# Fitting a nanobody to an arginine-rich strand of a GntR regulator

An arginine, the middle one of three in a row, marks this site on a DNA-binding GntR family transcriptional regulator from Kribbella. The binder was a nanobody, numbered here sequentially along its chain. All structures and binding outcomes below came from a predictive model, and none was measured.

Target sequence: MVRRRVMLIDDQAVELTDSYYPSKIASGTGLATAKKIRGGAVTLLAELGYEAGSVQEEISARPPTTDESAALDLADGEWVLILSRLIRTTAGEPLEMSIMTMTANGRRLRYQVSS

Starting nanobody: QVQLQESGGGLVQAGGSLRLSCAASGNISIIYATGWYRQAPGKERELVASIGNDGNTLYADSVKGRFTISRDNAKNTVYLQMNSLKPEDTAVYYCAASLYGFDTTEPVSAKHFKYWGQGTQVTVSS

In silico complex, binder last:
Amino acid sequence: MVRRRVMLIDDQAVELTDSYYPSKIASGTGLATAKKIRGGAVTLLAELGYEAGSVQEEISARPPTTDESAALDLADGEWVLILSRLIRTTAGEPLEMSIMTMTANGRRLRYQVSS
Amino acid sequence: QVQLQESGGGLVQAGGSLRLSCAASGNISIIYATGWYRQAPGKERELVASIGNDGNTLYADSVKGRFTISRDNAKNTVYLQMNSLKPEDTAVYYCAASLYGFDTTEPVSAKHFKYWGQGTQVTVSS
């Protein structure tokens, strides 16, 4: 199952997000039919007993596709940042795969790592 | 290609109700949000309501509590139930579809919708 969303800031598209869920989880949790997901999909899944155990993220940059350029209203020569996030349960099973495609101008990805 | 067909418009007395329908056909799997916009003579199109595939709904402040958007996935049809109609609701109502769902509580401008129906006239007499 795929959830496909655009993030708007002041009515301007700044991010496209595709989120993928295993069919078993999608069918059993109401993600496909939920009117509103309070706290986001991960929070809903945790409330239903699917706890996140690990997160793997990959960041890349590339020129946009034609569809991405149109959706994000990109100028010629602008690139996109891509954040791929794979979340697994505590048992190691895939829970959510997200692909976030972002405007590169003015966008920062900030990580804080604790020791 | 996606085609959208509106129906259910017409003439109604103030205080009355109408139910608009938007039937989608073609490559409907690419639609992630459907909305209703309206345009009165001499005015710009404005969002009335939208509904995403995830069930998230948005309403213009002017219609909150009076209008309800809903979806019947078996019929690929989105409905706008309009209650307590006012003369100010008189407009051409357009169905529109987006390739993306919206994660916002604020009305979304028309530029984010790729496919449009031909419109249906709603006239509310006083």
């Amino acid at each position: 199952m795929v959830r496909r969303r655009v993030m708007l800031i002041d009515d301007q598209a700044v991010e496209l997000t595709d989120s993928y869920y295993p069919s078993k989880i999608a069918s059993g949790t109401g993600l496909a039919t939920a009117k509103k997901i309070r706290g986001g999909a991960v929070t809903l899944l945790a409330e239903l007993g699917y706890e996140a155990g690990s997160v793997q993220e990959e960041i890349s940059a590339r020129p946009p596709t034609t569809d991405e350029s149109a959706a994000l209203d990109l100028a010629d020569g602008e690139w996109v940042l891509i954040l791929s996030r794979l979340i697994r349960t505590t048992a190691g099973e895939p829970l959510e795969m997200s692909i976030m495609t972002m405007t590169a101008n003015g966008r920062r990805l900030r990580y804080q790592v604790s020791s | 290609q996606v085609q959208l067909q509106e129906s259910g418009g017409g003439l109604v007395q103030a205080g009355g109700s109408l139910r608009l329908s938007c039937a989608a056909s073609g490559n409907i799997s690419i639609i992630y949000a459907t909305g209703w916009y309206r345009q009165a003579p001499g005015k710009e199109r404005e969002l009335v309501a939208s509904i995403g595939n995830d069930g998230n709904t948005l309403y213009a402040d002017s219609v909150k509590g009076r209008f309800t958007i809903s979806r019947d996935n078996a019929k690929n049809t989105v409905y706008l139930q309009m209650n307590s109609l006012k003369p100010e609701d008189t407009a051409v109502y357009y169905c529109a579809a987006s390739l993306y769902g919206f994660d916002t509580t604020e009305p979304v401008s028309a530029k984010h919708f790729k496919y449009w129906g031909q419109g249906t006239q709603v006239t509310v007499s006083s």

The central arginine, target R4, lies in a strand running from V2 to L8. At the start, the binder's CDR1 residue Y32 rested against it. In CDR3, Y100 hydrogen-bonded to it and lay against target R4, R5, V6 and L16, while G101 paired its backbone with R4 and V6. Binder F102 covered target V6 and L8, and binder V108 also met L8. Further along, binder S109, K111 and H112 engaged the target loop residue D11 and its neighbor Q12.

Each trial edited the best design so far and was compared with it.

## CDR3 along the arginine strand

Trial 1, Y100->R + G101->Q + F102->W, ranked far worse. The model could not place this binder with confidence, so there were no new contacts to inspect. Three consecutive residues lying along the target strand had changed together, and the loss could not be assigned to any one.

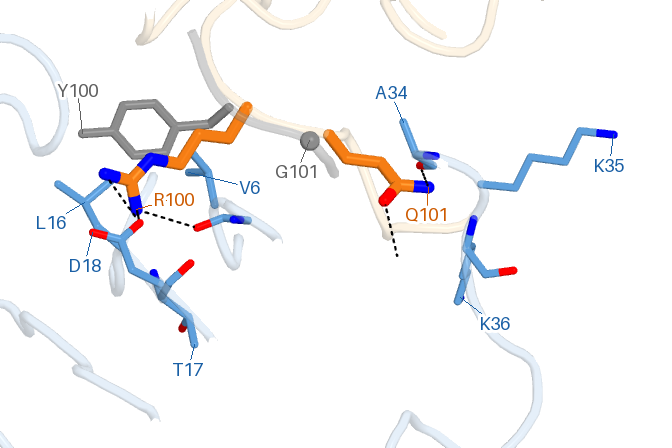
Y100->R and G101->Q near target R5, V6, L16 and D18, with old side chains in gray, new ones in orange and target residues in blue. Here and below, any dashes link polar atoms that lie close in one sampled model; the discussion ignores those that don't recur across predictions.

With L99->E + G101->N in trial 2, predicted affinity rose, and both edits were kept. Leucine had only grazed target R4, whereas glutamate formed a salt bridge with it, a plausible source of the gain. N101 preserved the backbone bonds to target R4 and V6, which do not require a particular side chain. Binder Y32 also reached target R3, and binder D54 gained backbone bonds to target A34 and K36.

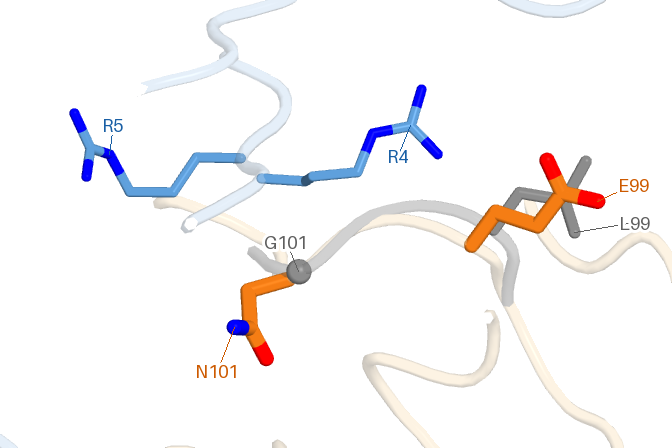
L99->E and G101->N beside target R4 and R5.

Trial 3 combined Y32->R + E99->P + S109->G and came out behind in the prediction. R32 still lay against target R4 but lacked the tyrosine's contact with R3 and its hydrogen bond to the V2 backbone. Proline gave up the salt bridge, and glycine held target D11 through its backbone alone. Binder K111 picked up a bond to target Q12, apparently too little compensation.

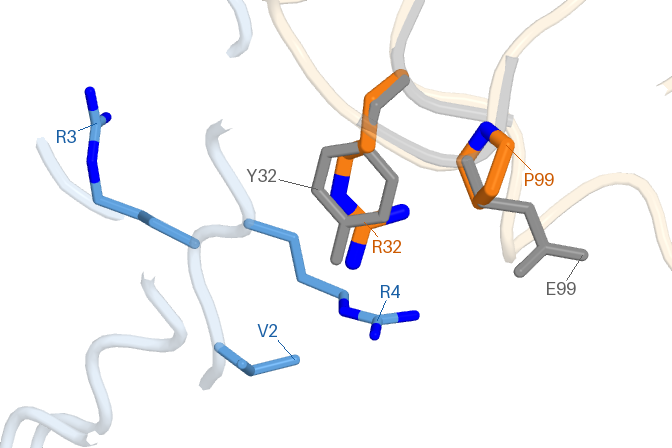
Y32->R and E99->P with target V2, R3 and R4.

## The hydrophobic patch and its surroundings

Trial 4, F102->I + V108->L, was far less likely to bind, by the model. Both original residues had leaned on target L8, with F102 also covering V6, and the variant had no reliable placement. The replacements were still hydrophobic, so shape may have mattered at one or both positions.

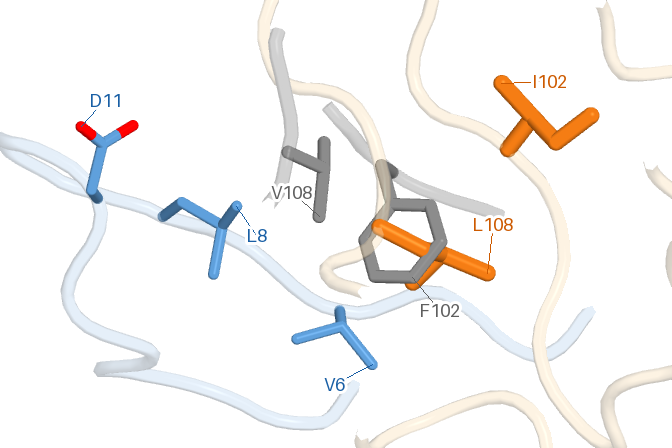
F102->I and V108->L near target V6, L8 and D11.

In trial 5, G55->S + E99->I + K111->D proved far inferior by the score, leaving no trustworthy complex. Binder G55 had only brushed target A34. Isoleucine could not reproduce the salt bridge to target R4, and aspartate put a negative charge where lysine had hovered near target D11. Either change could have hurt.

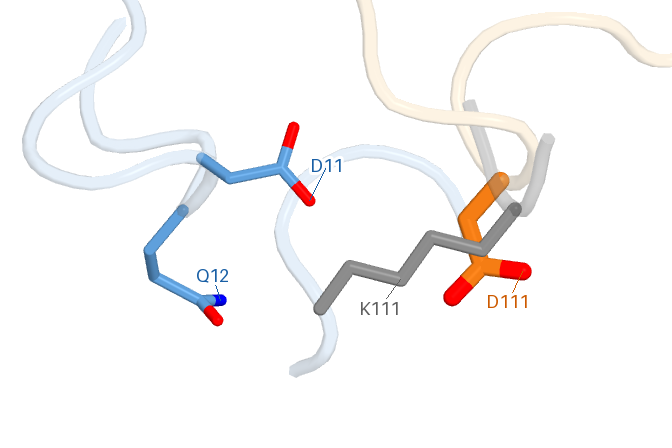
K111->D near target D11 and Q12, with the variant laid onto the earlier design's pose.

Predicted affinity fell steeply with N53->L + F102->Y + P107->V in trial 6, and the binding position became uncertain. Binder N53 had been at the fringe of target A34 and K35, and P107 at the fringe of D11. Tyrosine may have brought an unwelcome hydroxyl to the nonpolar target pair V6 and L8, though removing a proline could also have altered the binder loop.

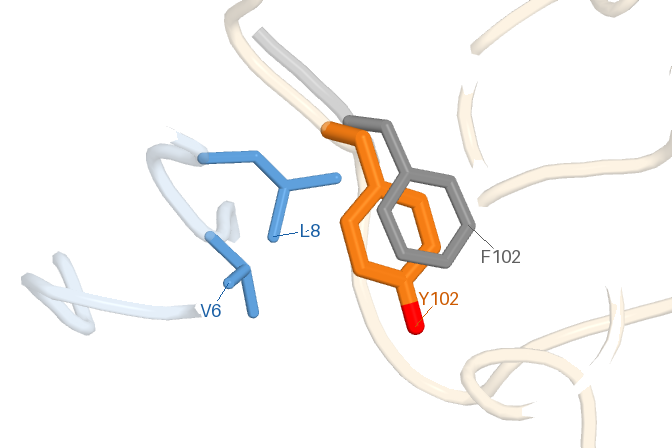
F102->Y beside target V6 and L8.

## Around target R4 and D18

Trial 7, I28->T + Y100->R, ranked better and became the best design so far. Binder position 28 had no lasting target contact before or after. R100 lay against the same target residues as the tyrosine, while adding hydrogen bonds to the R5 and T17 backbones and a salt bridge with D18. Binder E99 also gained a backbone bond to target R4.

Arginine's long stem can pack while its tip donates hydrogen bonds, which probably outweighed the like charge of nearby target R4. Its presence in trial 1 showed how an edit's effect can be hidden by its companions.

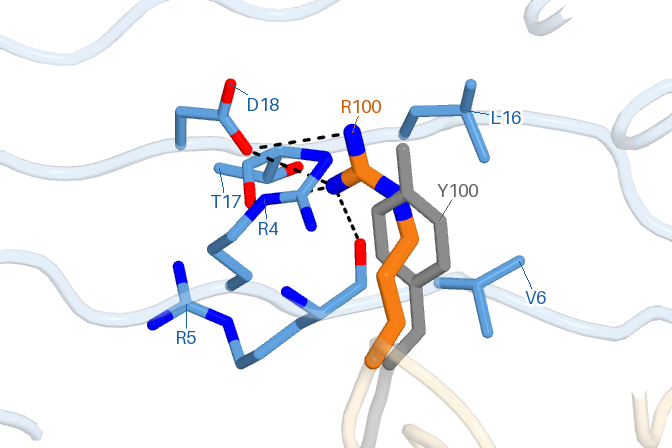
Y100->R among target R4, R5, V6, L16, T17 and D18.

D54->Y + T104->H, in trial 8, came out behind in the prediction. Binder D54 by then only skimmed target A34 to K36. Tyrosine lay against target R3 and R5 and hydrogen-bonded to the R4 backbone, with a backbone bond to A34 as well. H104 met target L8 as threonine had. These richer contacts did not explain the decline.

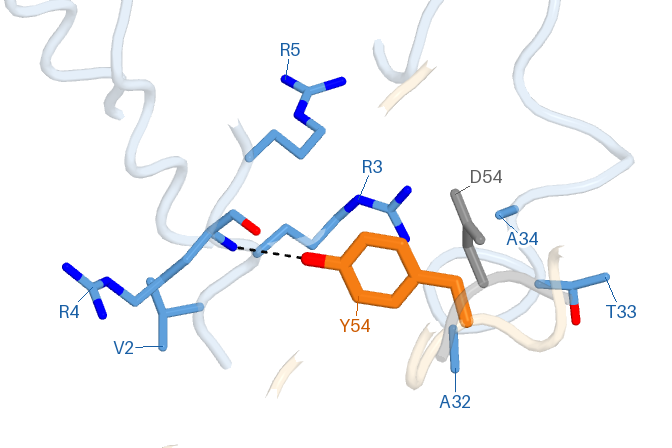
D54->Y near target R3, R4, R5 and A34.

Trial 9, Y32->Q + E99->P, ranked far worse, with no dependable pose. It removed the ring lying against target R3 and R4 along with the glutamate paired with R4. Proline also lacks a backbone NH and restricts the chain's shape, so it may have disturbed CDR3.

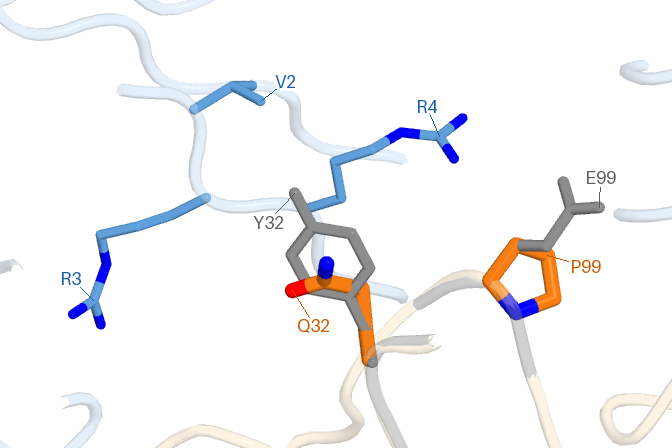
Y32->Q and E99->P near target V2, R3 and R4, with the variant laid onto the earlier design's pose.

## The D11 loop and the arginine strand

The design in trial 10, V108->I + S109->D, was less likely to bind, by the model. I108 touched target L8 as valine had. D109 retained the backbone bond to target D11 but replaced serine's side-chain hydrogen bond with a close approach of negative charges, the likelier cause of the setback.

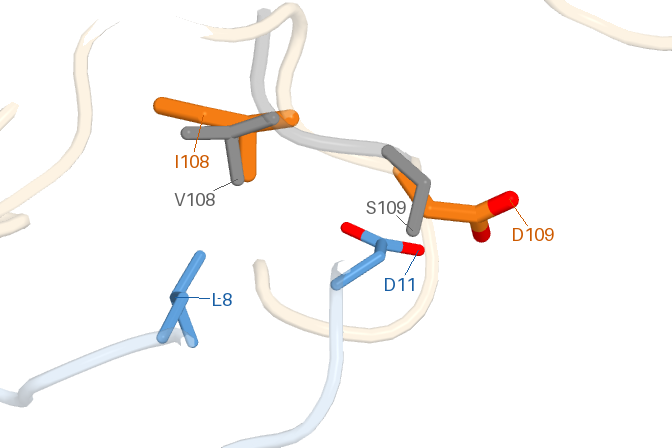
V108->I and S109->D beside target L8 and D11.

For trial 11, N53->Y + R100->K + S109->P, predicted affinity fell sharply and no convincing complex emerged. Binder N53 had no steady contact to lose. Lysine kept the charge at position 100 but lacked arginine's broad tip for bonding to target R5, T17 and D18 together. Proline removed both the hydroxyl and the backbone NH facing target D11.

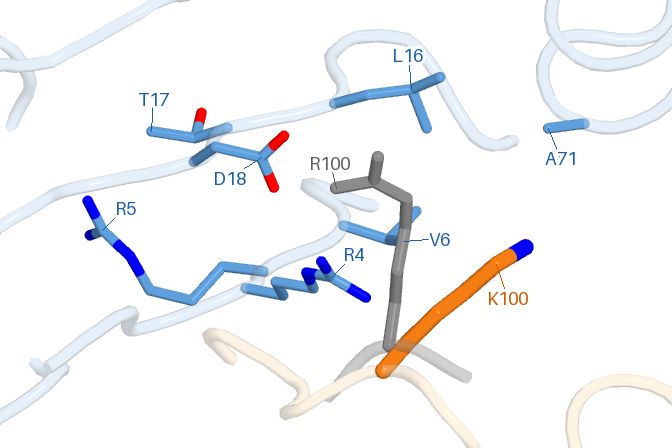
R100->K among target R4, R5, V6, L16, T17 and D18.

Trial 12 paired Y32->I + R100->D and was far inferior by the score. The model found no secure placement. Isoleucine could not supply the tyrosine's hydrogen bond to target V2, and aspartate was short and wrongly charged for a bridge to target D18. An arginine-rich site evidently did not guarantee a benefit from adding acid.

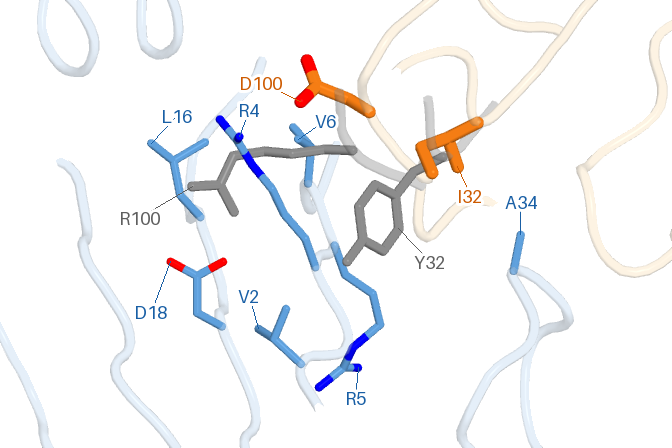
Y32->I and R100->D near target V2, R4, R5 and D18.

Y32->V + N101->E ranked worse in trial 13. E101 kept the backbone pairing, lay against target R5 and formed a salt bridge with R3. However, V32 scarcely reached target R4 and lost V2 and R3. The binder also lost E99's backbone bond to target R4, R100's bond to T17 and F102's contact with L8. The new bridge seemed unable to offset this wider loosening.

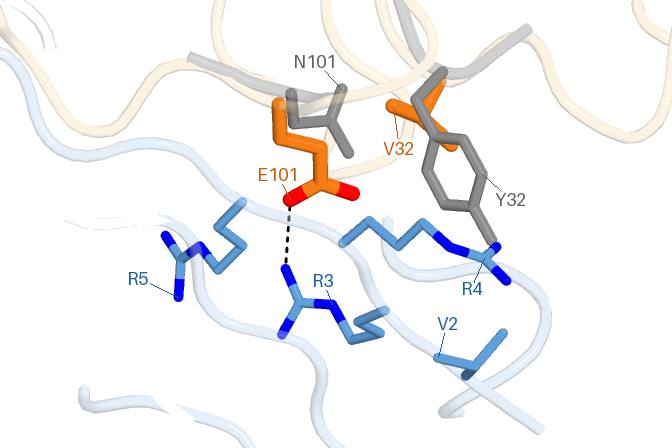
Y32->V and N101->E with target V2, R3, R4 and R5.

Trial 14, R100->G + H112->Y, came out far behind in the prediction, without a credible pose. Glycine erased the side chain that reached target D18. Binder H112 had nestled against target L8 and D11, bonding to both the backbone and side chain of D11, an arrangement the longer tyrosine might not reproduce.

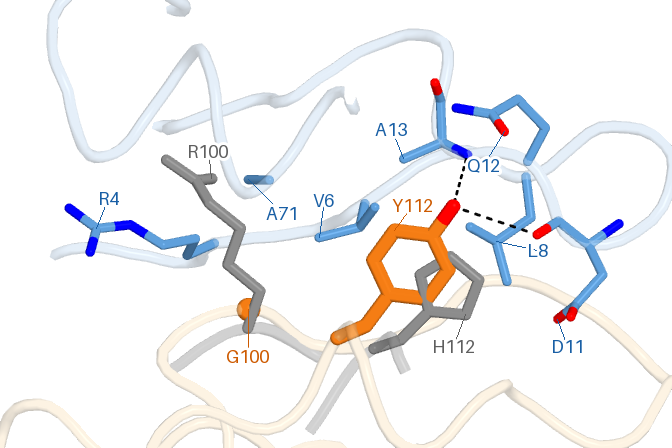
R100->G and H112->Y near target R4, V6, L8 and D11.

## From target R3 to L8

Trial 15, N53->D + F102->I + E106->G, was superior by the score, and all three edits were carried forward. In CDR2, D53 made a salt bridge with target R3 where asparagine had no steady contact. I102 kept target L8 but released V6, while binder position 106 still had no steady contact. Binder D103 and T104 gained hydrogen bonds to the target L8 backbone.

The smaller isoleucine or the flexible glycine may have let CDR3 settle along the strand, but no edit was isolated. F102->I had also appeared in trial 4, so that loss probably reflected V108->L or the different surrounding sequence.

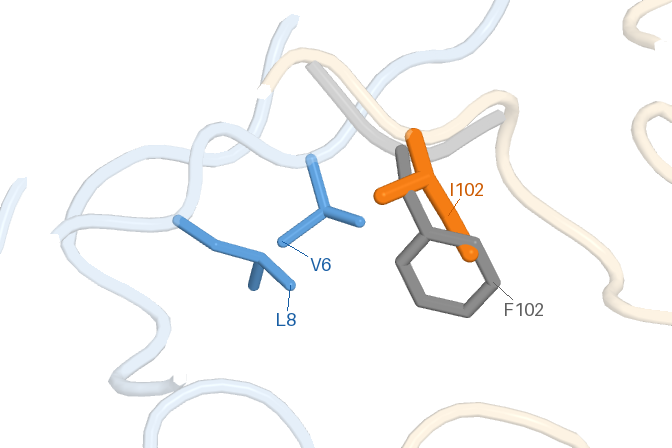
F102->I beside target V6 and L8.

After I102->K + H112->I in trial 16, predicted affinity dropped heavily and the binder could not be placed reliably. Lysine brought a charge to the nonpolar contact with target L8, and isoleucine could not make histidine's side-chain hydrogen bonds at target D11. Both were plausible contributors.

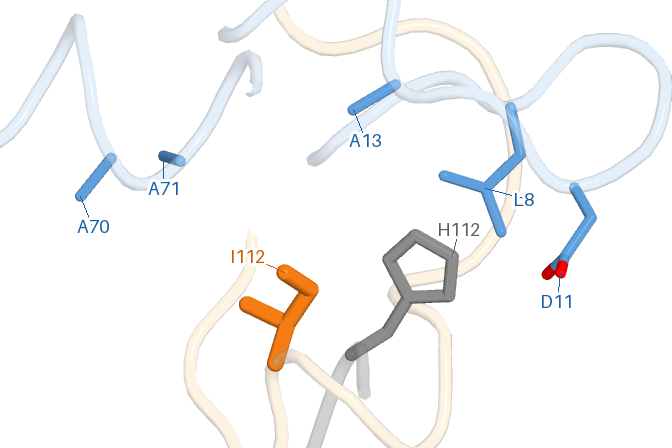
H112->I near target L8, D11 and A13, with the variant laid onto the earlier design's pose.

Trial 17, Y32->K + S109->Q, ranked far worse. Q109 maintained the hydrogen bonds to target D11 and added packing, while binder I102 reached target V6. But K32 touched only target R4, giving up V2 and R3, and binder D53 lost its salt bridge to R3. Suspicion therefore fell mainly on replacing the ring with a positive charge beside the arginines.

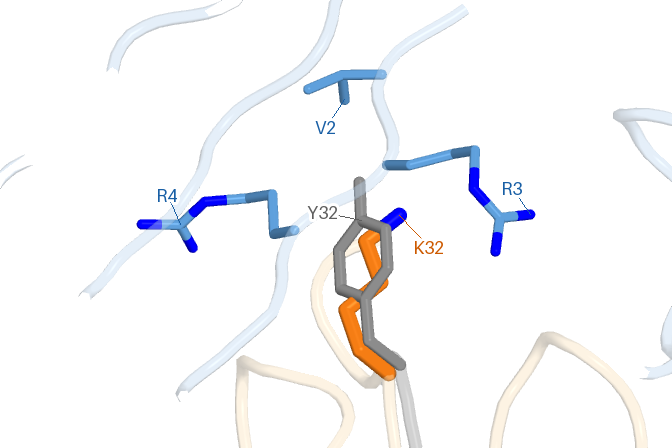
Y32->K with target V2, R3 and R4.

## What the target asks of a binder

The best design overall came from trial 15 and ranked far better than the start, with a confidently predicted interface. It carried I28->T + N53->D + L99->E + Y100->R + G101->N + F102->I + E106->G.

Final nanobody: QVQLQESGGGLVQAGGSLRLSCAASGNTSIIYATGWYRQAPGKERELVASIGDDGNTLYADSVKGRFTISRDNAKNTVYLQMNSLKPEDTAVYYCAASERNIDTTGPVSAKHFKYWGQGTQVTVSS

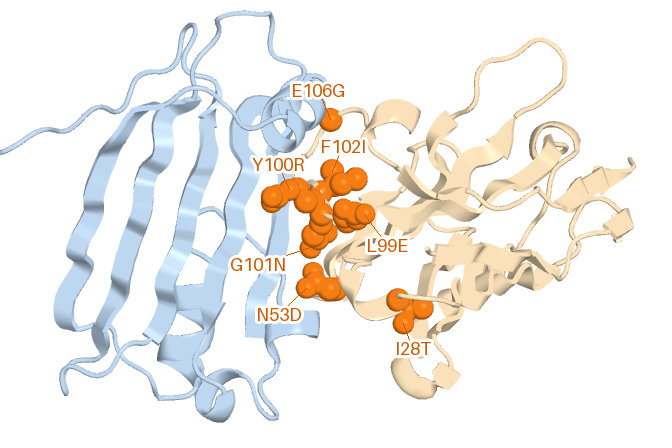
The whole final complex, with the target in pale blue, the binder in pale orange and side chains that differ from the start as orange spheres.

The predictions favored a CDR3 that followed the target strand, with binder E99, N101 and D103 making backbone bonds to R4, V6 and L8. Binder R100 reached across to target T17 and D18. Acidic side chains suited particular spots: binder D53 paired with target R3, and D103 with R5. E99 no longer showed its salt bridge to target R4 in the final model, so that pairing was less certain.

They also favored tyrosine at binder position 32 against target V2 to R4, and compact hydrophobic residues, I102 and V108, against target L8. At target D11, the preferred partners were the hydrogen-bonding S109 and H112.

The changes to avoid, by these predictions, were replacing binder Y32, R100 or H112, putting proline at 99 or 109, placing a charge at 102, and adding acid beside target D11. Each came with other edits, so these cautions remain inferences. Extra contacts alone did not ensure a better prediction, and the favored designs added them while keeping Y32, the strand pairing and the hold on target D11.